Side-chain swaps in a nanobody against a NERD domain-containing protein

The target was a NERD domain-containing protein from Streptomycetaceae, possibly a single domain of it: MGESATLERLQTSGYTNITREVRFKNSQGDVFRADFVAQDPSGNWVAVEVKTGRGASLTDNQRLGYAELGHGGAILNTSRLPGLKKGSNVTMKVEVDLWHCPDCGP

The starting nanobody, numbered sequentially like the target, was: QVQLQESGGGLVQAGGSLRLSCAASGSVSSINSVGWYRQAPGKQRELVAVIAGEITYDADSVKGRFTISRDNAKNTVYLQMDSLRPEDTAVYYCNAVVFFGGPHSYWGQGTQVTVSS

All structures and binding effects here are computed predictions that would need testing by experiment.

The first step swapped A to V at position 52, in the binder's CDR2, and was predicted to bind better. Alanine had made no steady contact, whereas valine reached target A67, G70 and V94. Its two extra methyl groups probably filled a small gap between helix and strand. This design became the incumbent.

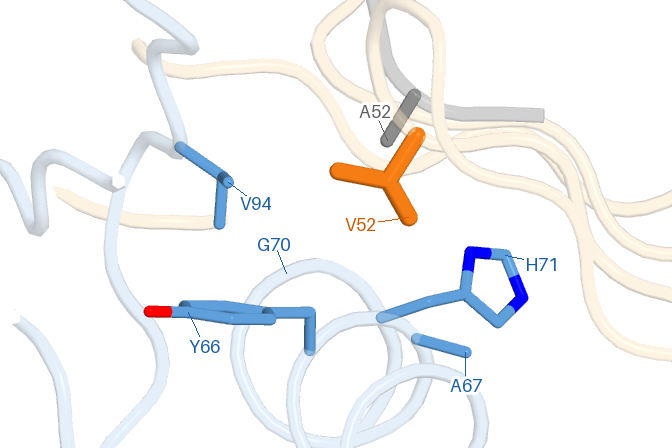
A to V at position 52 beside target A67, G70 and V94, with the old side chain gray, the new one orange and target residues blue. Only one of the repeated predictions is pictured each time, with dashes for its possible hydrogen bonds; only those that persist from model to model count as bonds in the text.

Swapping V to I at position 34, in CDR1, left the modelled interaction about the same. Both side chains only grazed target H71, so the added carbon apparently had little to work with. The incumbent kept V34.

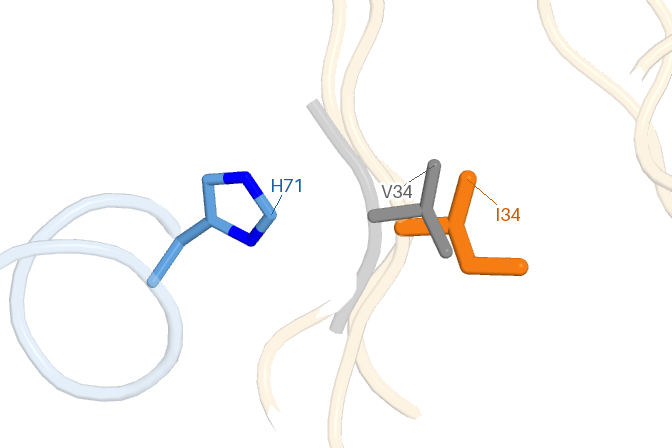
V to I at position 34, near target H71.

The next step combined V to F at position 34, Y to D at position 57 and P to L at position 103, and was predicted to bind far worse. No reliable pose emerged, leaving the cause unclear. Binder Y57 had lain against target R63, L64 and A67, which a short aspartate would struggle to cover, and binder P103 had touched target T91.

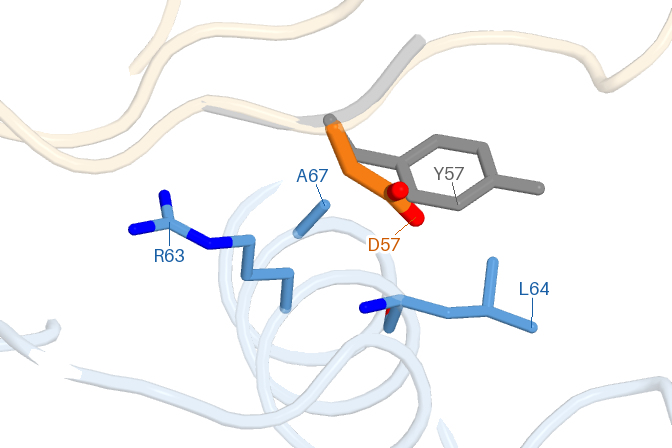
Y to D at position 57, overlaid on the earlier pose beside target R63, L64 and A67.

With G to E at position 35 and I to E at position 55, the modelled interaction got much weaker. Again the binder could not be placed with confidence. Its I55 had nestled among target L58, Y66 and V96, a hydrophobic patch likely to suit a carboxylate poorly.

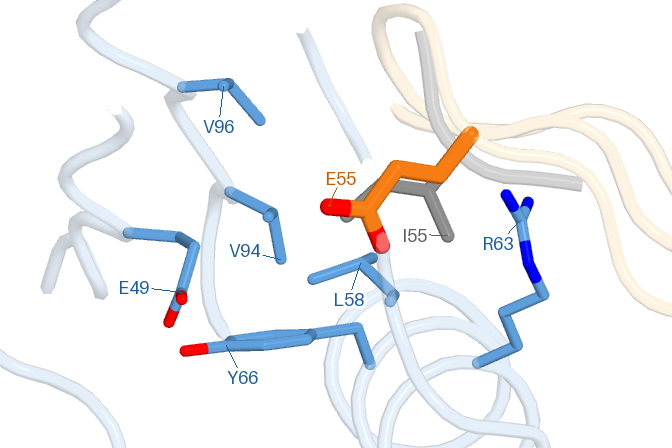
I to E at position 55, overlaid on the earlier pose beside target L58, Y66 and V96.

Taken alone, G to E at position 35 was predicted to destabilize the complex. Glutamate hydrogen-bonded to target H71, which glycine had only brushed, but binder S33 lost its own hold on that histidine, apparently a poor trade. The penalty was smaller than for the pair, suggesting that E55 had done additional harm.

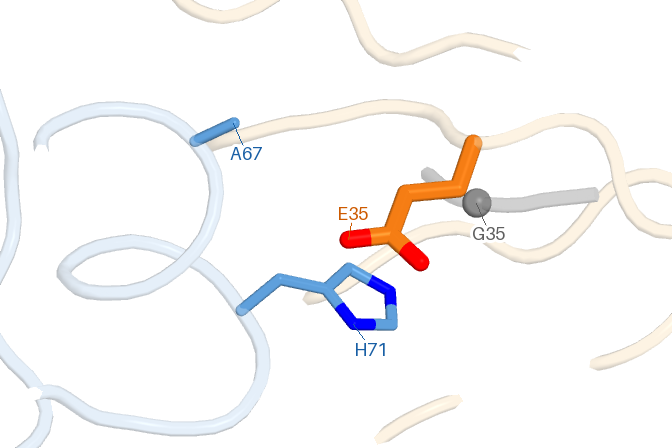
G to E at position 35, with target A67 and H71.

Next came S to H at position 33 and E to L at position 54, and the modelled interaction got stronger. Histidine gave up serine's hydrogen bond to the target G70 backbone, but reached target K93 and bonded to the backbone of V94. Leucine met target V96, where glutamate had found no steady partner. Either swap could have supplied the gain, and both entered the incumbent.

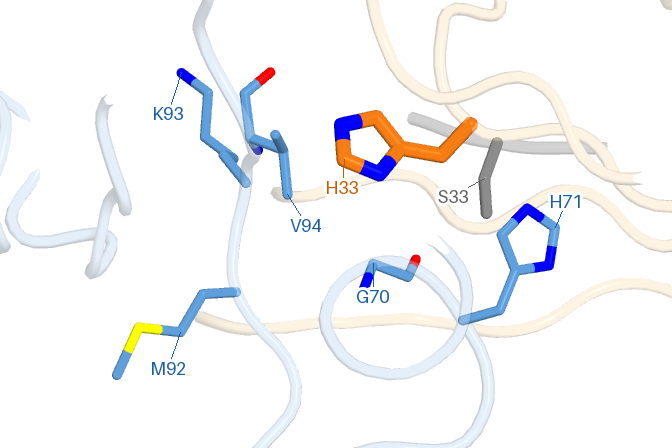
S to H at position 33, with target G70, H71, K93 and V94.

Pairing L to A at position 54 with Y to N at position 57 was predicted to destabilize the complex severely. There was no trustworthy pose to inspect. Both swaps shortened side chains, plausibly sacrificing packing against target V96 and the helix carrying R63, L64 and A67.

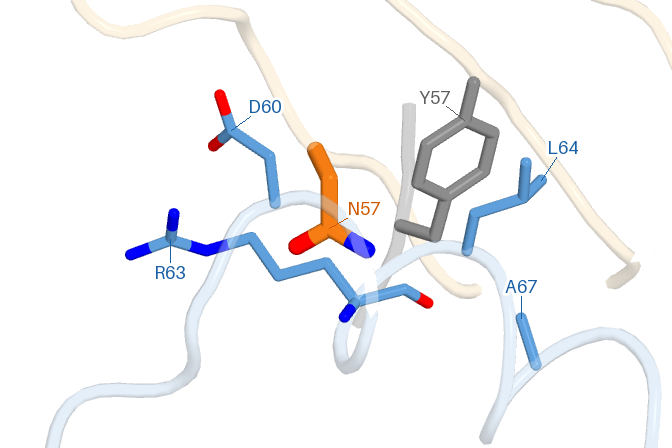
Y to N at position 57, with target R63, L64 and A67.

A variant with L to F at position 54 and F to L at position 99 was predicted to bind much worse. Binder F54 added a contact with target L98, but in CDR3, L99 no longer reached target T91. Binder H33 also lost its bonds to target H71 and V94. These losses may have outweighed the new packing, though neither swap was isolated.

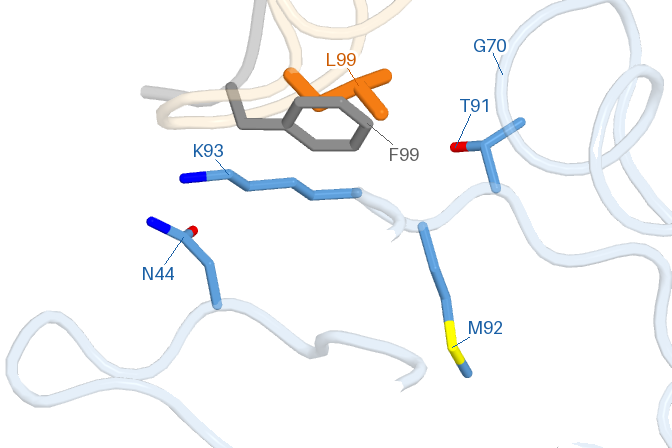
F to L at position 99, with target T91, M92 and K93.

The following step made three CDR2 swaps, L to K at position 54, T to P at position 56 and Y to F at position 57, and the modelled interaction weakened sharply. The pose shifted, lysine lost leucine's contact with target V96, and phenylalanine missed target A67. Proline, which constrains the backbone and lacks an amide hydrogen, did not keep threonine's backbone bond to target R63.

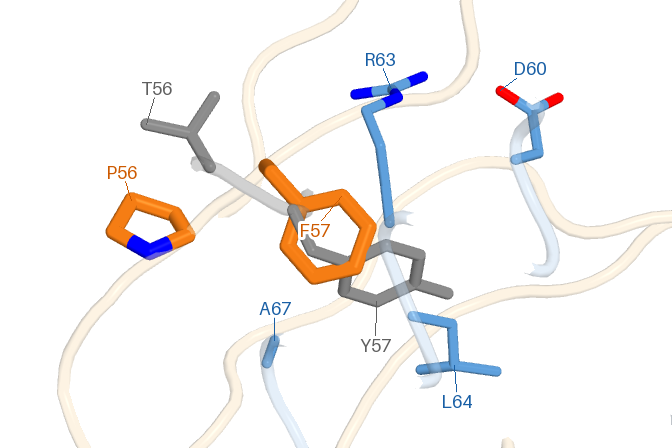
Y to F at position 57 and T to P at position 56, with target R63, L64 and A67.

Together, H to S at position 33, G to A at position 53 and H to Q at position 104 were predicted to stabilize the complex. The restored serine again bonded to target G70 and H71, and binder N32 regained bonds to the target backbone at G70 and M92. Alanine set a methyl group against target V94, which glycine had hardly reached, while position 104 made no steady contact before or after. The contacts pointed to the first two swaps without separating them. All three passed into the incumbent.

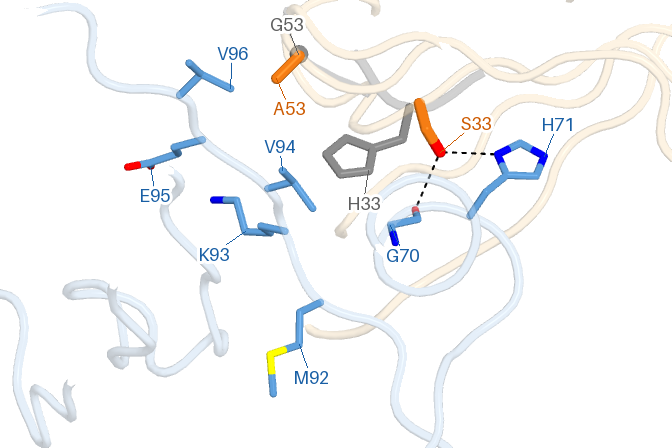
H to S at position 33 and G to A at position 53, with target G70, H71 and V94.

In CDR3, V to K at position 97 was predicted to bind worse. Lysine kept valine's contact with target H71 and added a bond to its backbone, while binder L54 slipped off target L98. The cost of confining a long, charged side chain may have exceeded the value of that bond.

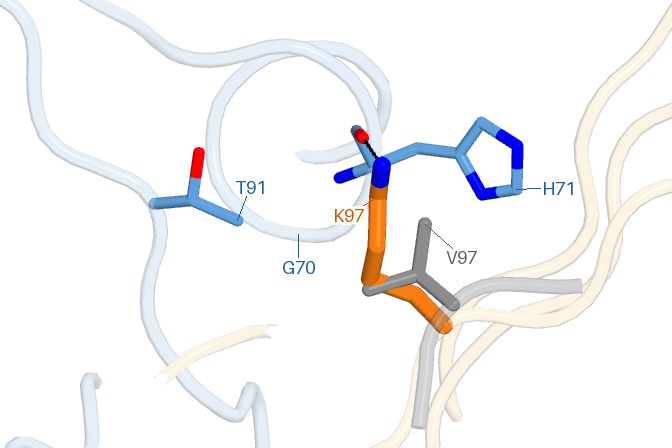
V to K at position 97, with target G70, H71 and T91.

Swapping I to F at position 55 and F to W at position 99 made the modelled interaction far weaker. Binder F55 gained target E49 and V94 while losing R63, and binder W99 added a hydrogen bond to target N44. The contacts did not explain so large a drop, although the bigger rings may have strained the fit.

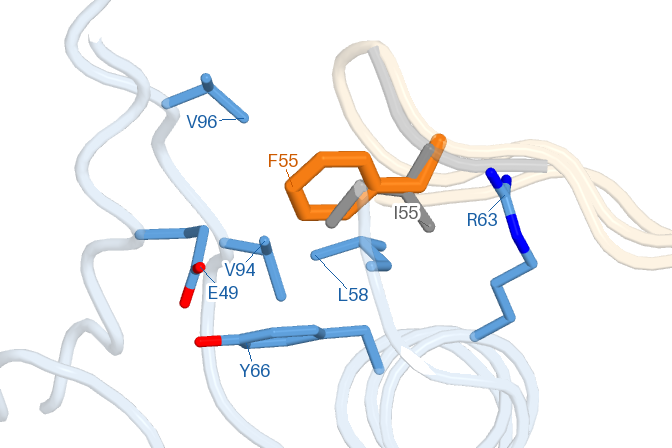
I to F at position 55, with target E49, L58, Y66, V94 and V96.

The combination of G to L at position 35, V to F at position 52 and L to I at position 54 was predicted to bind far worse. All three new side chains found partners, with binder L35 against target H71 and binder F52 across target Y66, A67 and V94. However, binder N32 and S33 both lost their bonds to the target G70 backbone, as though the added bulk had displaced CDR1.

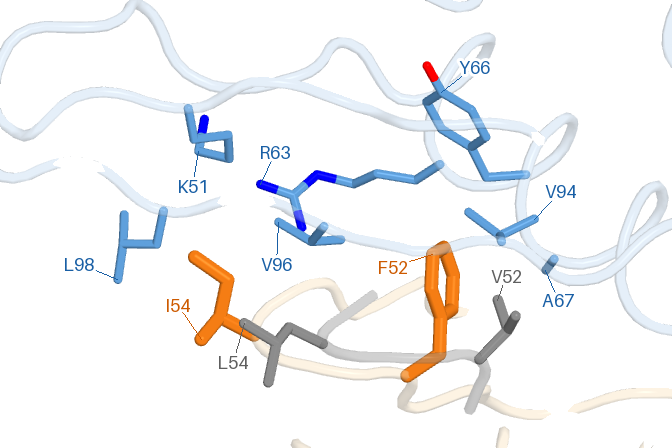
V to F at position 52 and L to I at position 54, with target K51, Y66, V94 and L98.

Introducing N to D at position 32, S to E at position 33 and P to R at position 103 was predicted to destabilize the complex greatly. Aspartate formed a salt bridge with target K93, and arginine bonded to the target backbone at G70 and H71. The hydrogen bonds of binder N32 and S33 disappeared, however, probably because carboxylates cannot donate to backbone carbonyls as an amide or hydroxyl can.

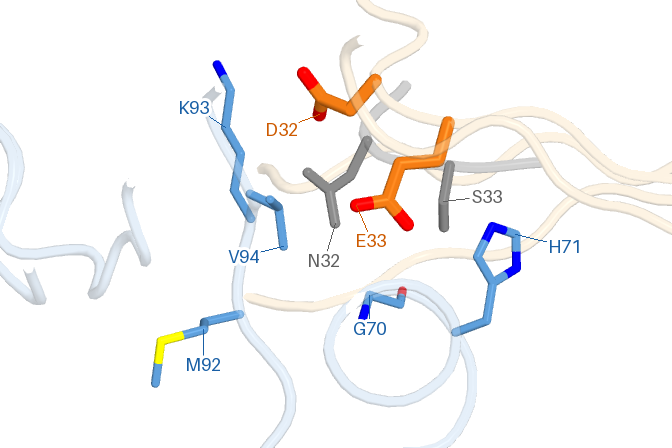
S to E at position 33 and N to D at position 32, with target G70, H71 and K93.

After A to S at position 53, Y to T at position 57 and V to K at position 97, the modelled interaction got weaker. Serine only skimmed target V94, and threonine kept target A67 but lost R63 and L64. Since binder K97 had brought a similar setback alone, the cost of the other two swaps was uncertain.

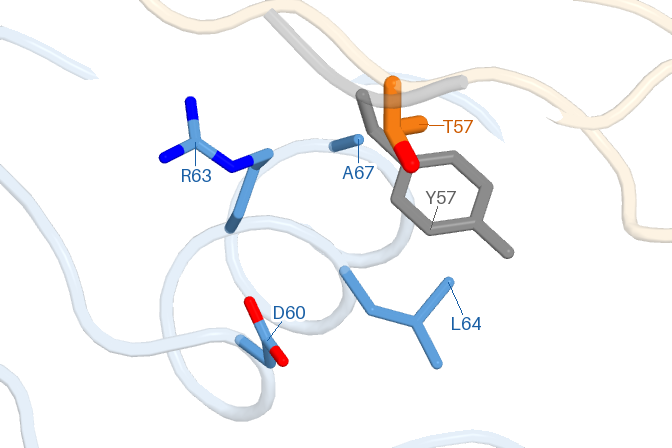
Y to T at position 57, with target R63, L64 and A67.

Reverting L to E at position 54 left predicted binding essentially unchanged. Leucine had rested on target V96 and L98, whereas glutamate scarcely met V96, so that packing seemed to be worth little in this background. The incumbent retained L54.

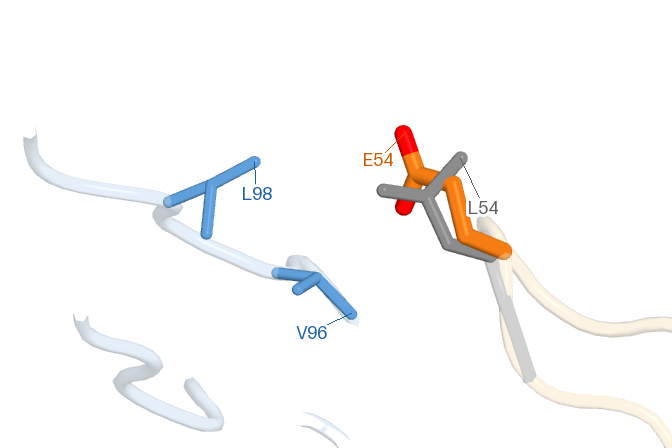
L to E at position 54, with target V96 and L98.

Another step joined V to L at position 52, V to N at position 97 and G to F at position 102, and was predicted to bind much worse. Leucine reached target Y66 and asparagine bonded to the target G70 backbone, while position 102 stayed at the fringe. Binder N32 lost its bonds to target G70 and M92, and binder A53 left target V94, suggesting that the new contacts came at their neighbours' expense.

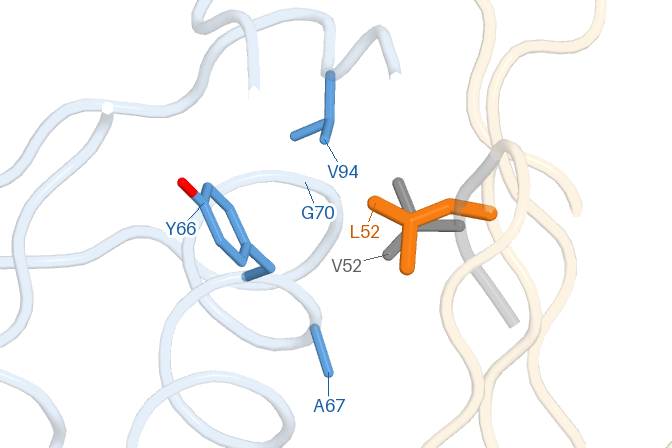
V to L at position 52, with target Y66 and V94.

With S to I at position 33, V to I at position 50 and G to K at position 101, the modelled interaction became far weaker. Lacking a hydroxyl, binder I33 touched target G70 and H71 without bonding to them. Binder I50 lost target H71, and the lysine, like glycine, only grazed target N44. Binder N32 again shed two bonds, so disruption of CDR1 was a plausible cause.

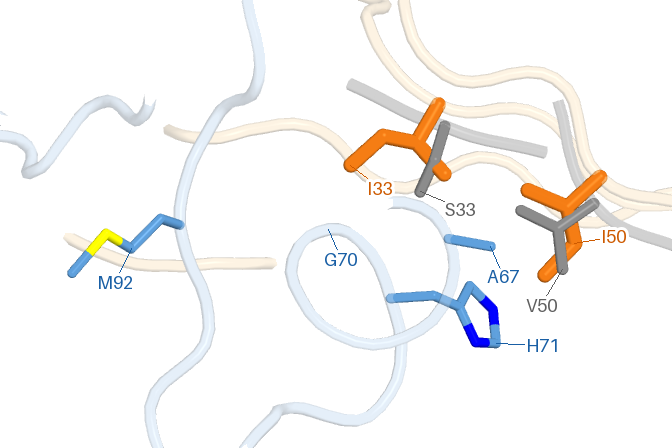
S to I at position 33 and V to I at position 50, with target A67, G70 and H71.

On its own, G to H at position 35 was predicted to destabilize the complex strongly. The new ring pressed against target H71, but binder S33 lost its bond to that residue, and binder N32 lost those to target G70 and M92. A salt bridge appeared between binder K63 and target D60 without making up the difference. Glycine's likely value was the room it left.

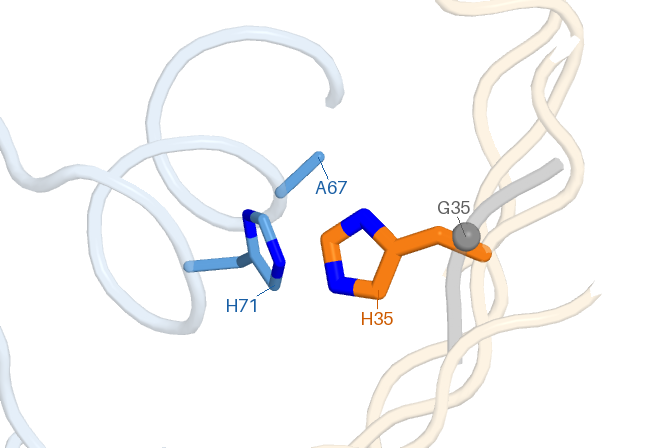
G to H at position 35, with target A67 and H71.

The best design overall differed from the start by V52, A53, L54 and Q104. It was predicted to bind far better than the starting nanobody, with a confidently modelled interface.

Its sequence was: QVQLQESGGGLVQAGGSLRLSCAASGSVSSINSVGWYRQAPGKQRELVAVIVALITYDADSVKGRFTISRDNAKNTVYLQMDSLRPEDTAVYYCNAVVFFGGPQSYWGQGTQVTVSS

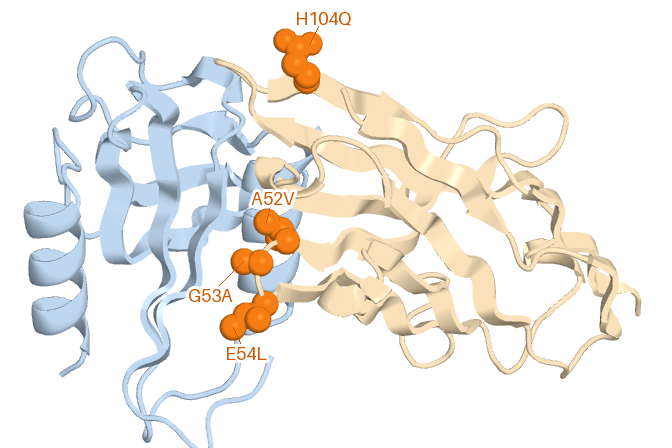
The whole final complex, with the target pale blue, the binder pale orange and side chains that differ from the start as orange spheres.

The predictions favored a binder that surrounded target H71 without crowding it. Binder S33, Y37, V50, N95 and V97 lined that site, and every variant replacing G35 fared worse. Neutral hydrogen-bonding side chains, N32 and S33, suited the target backbone at G70, M92 and V94, although histidine at binder position 33 also appeared in an improved design.

In CDR2, the predictions favored small hydrophobic side chains, V52 and A53, against target V94, with only valine's benefit shown in isolation. Binder I55 covered target L58, Y66 and V96, binder Y57 lay along the helix, and binder F99 rested on target T91 to K93. Those three looked worth keeping, though they were changed only in combinations, while position 54 accepted either leucine or glutamate. The things to avoid were bulk at binder position 35, new charges around target H71, and larger side chains that gained contacts at the price of the CDR1 hydrogen bonds.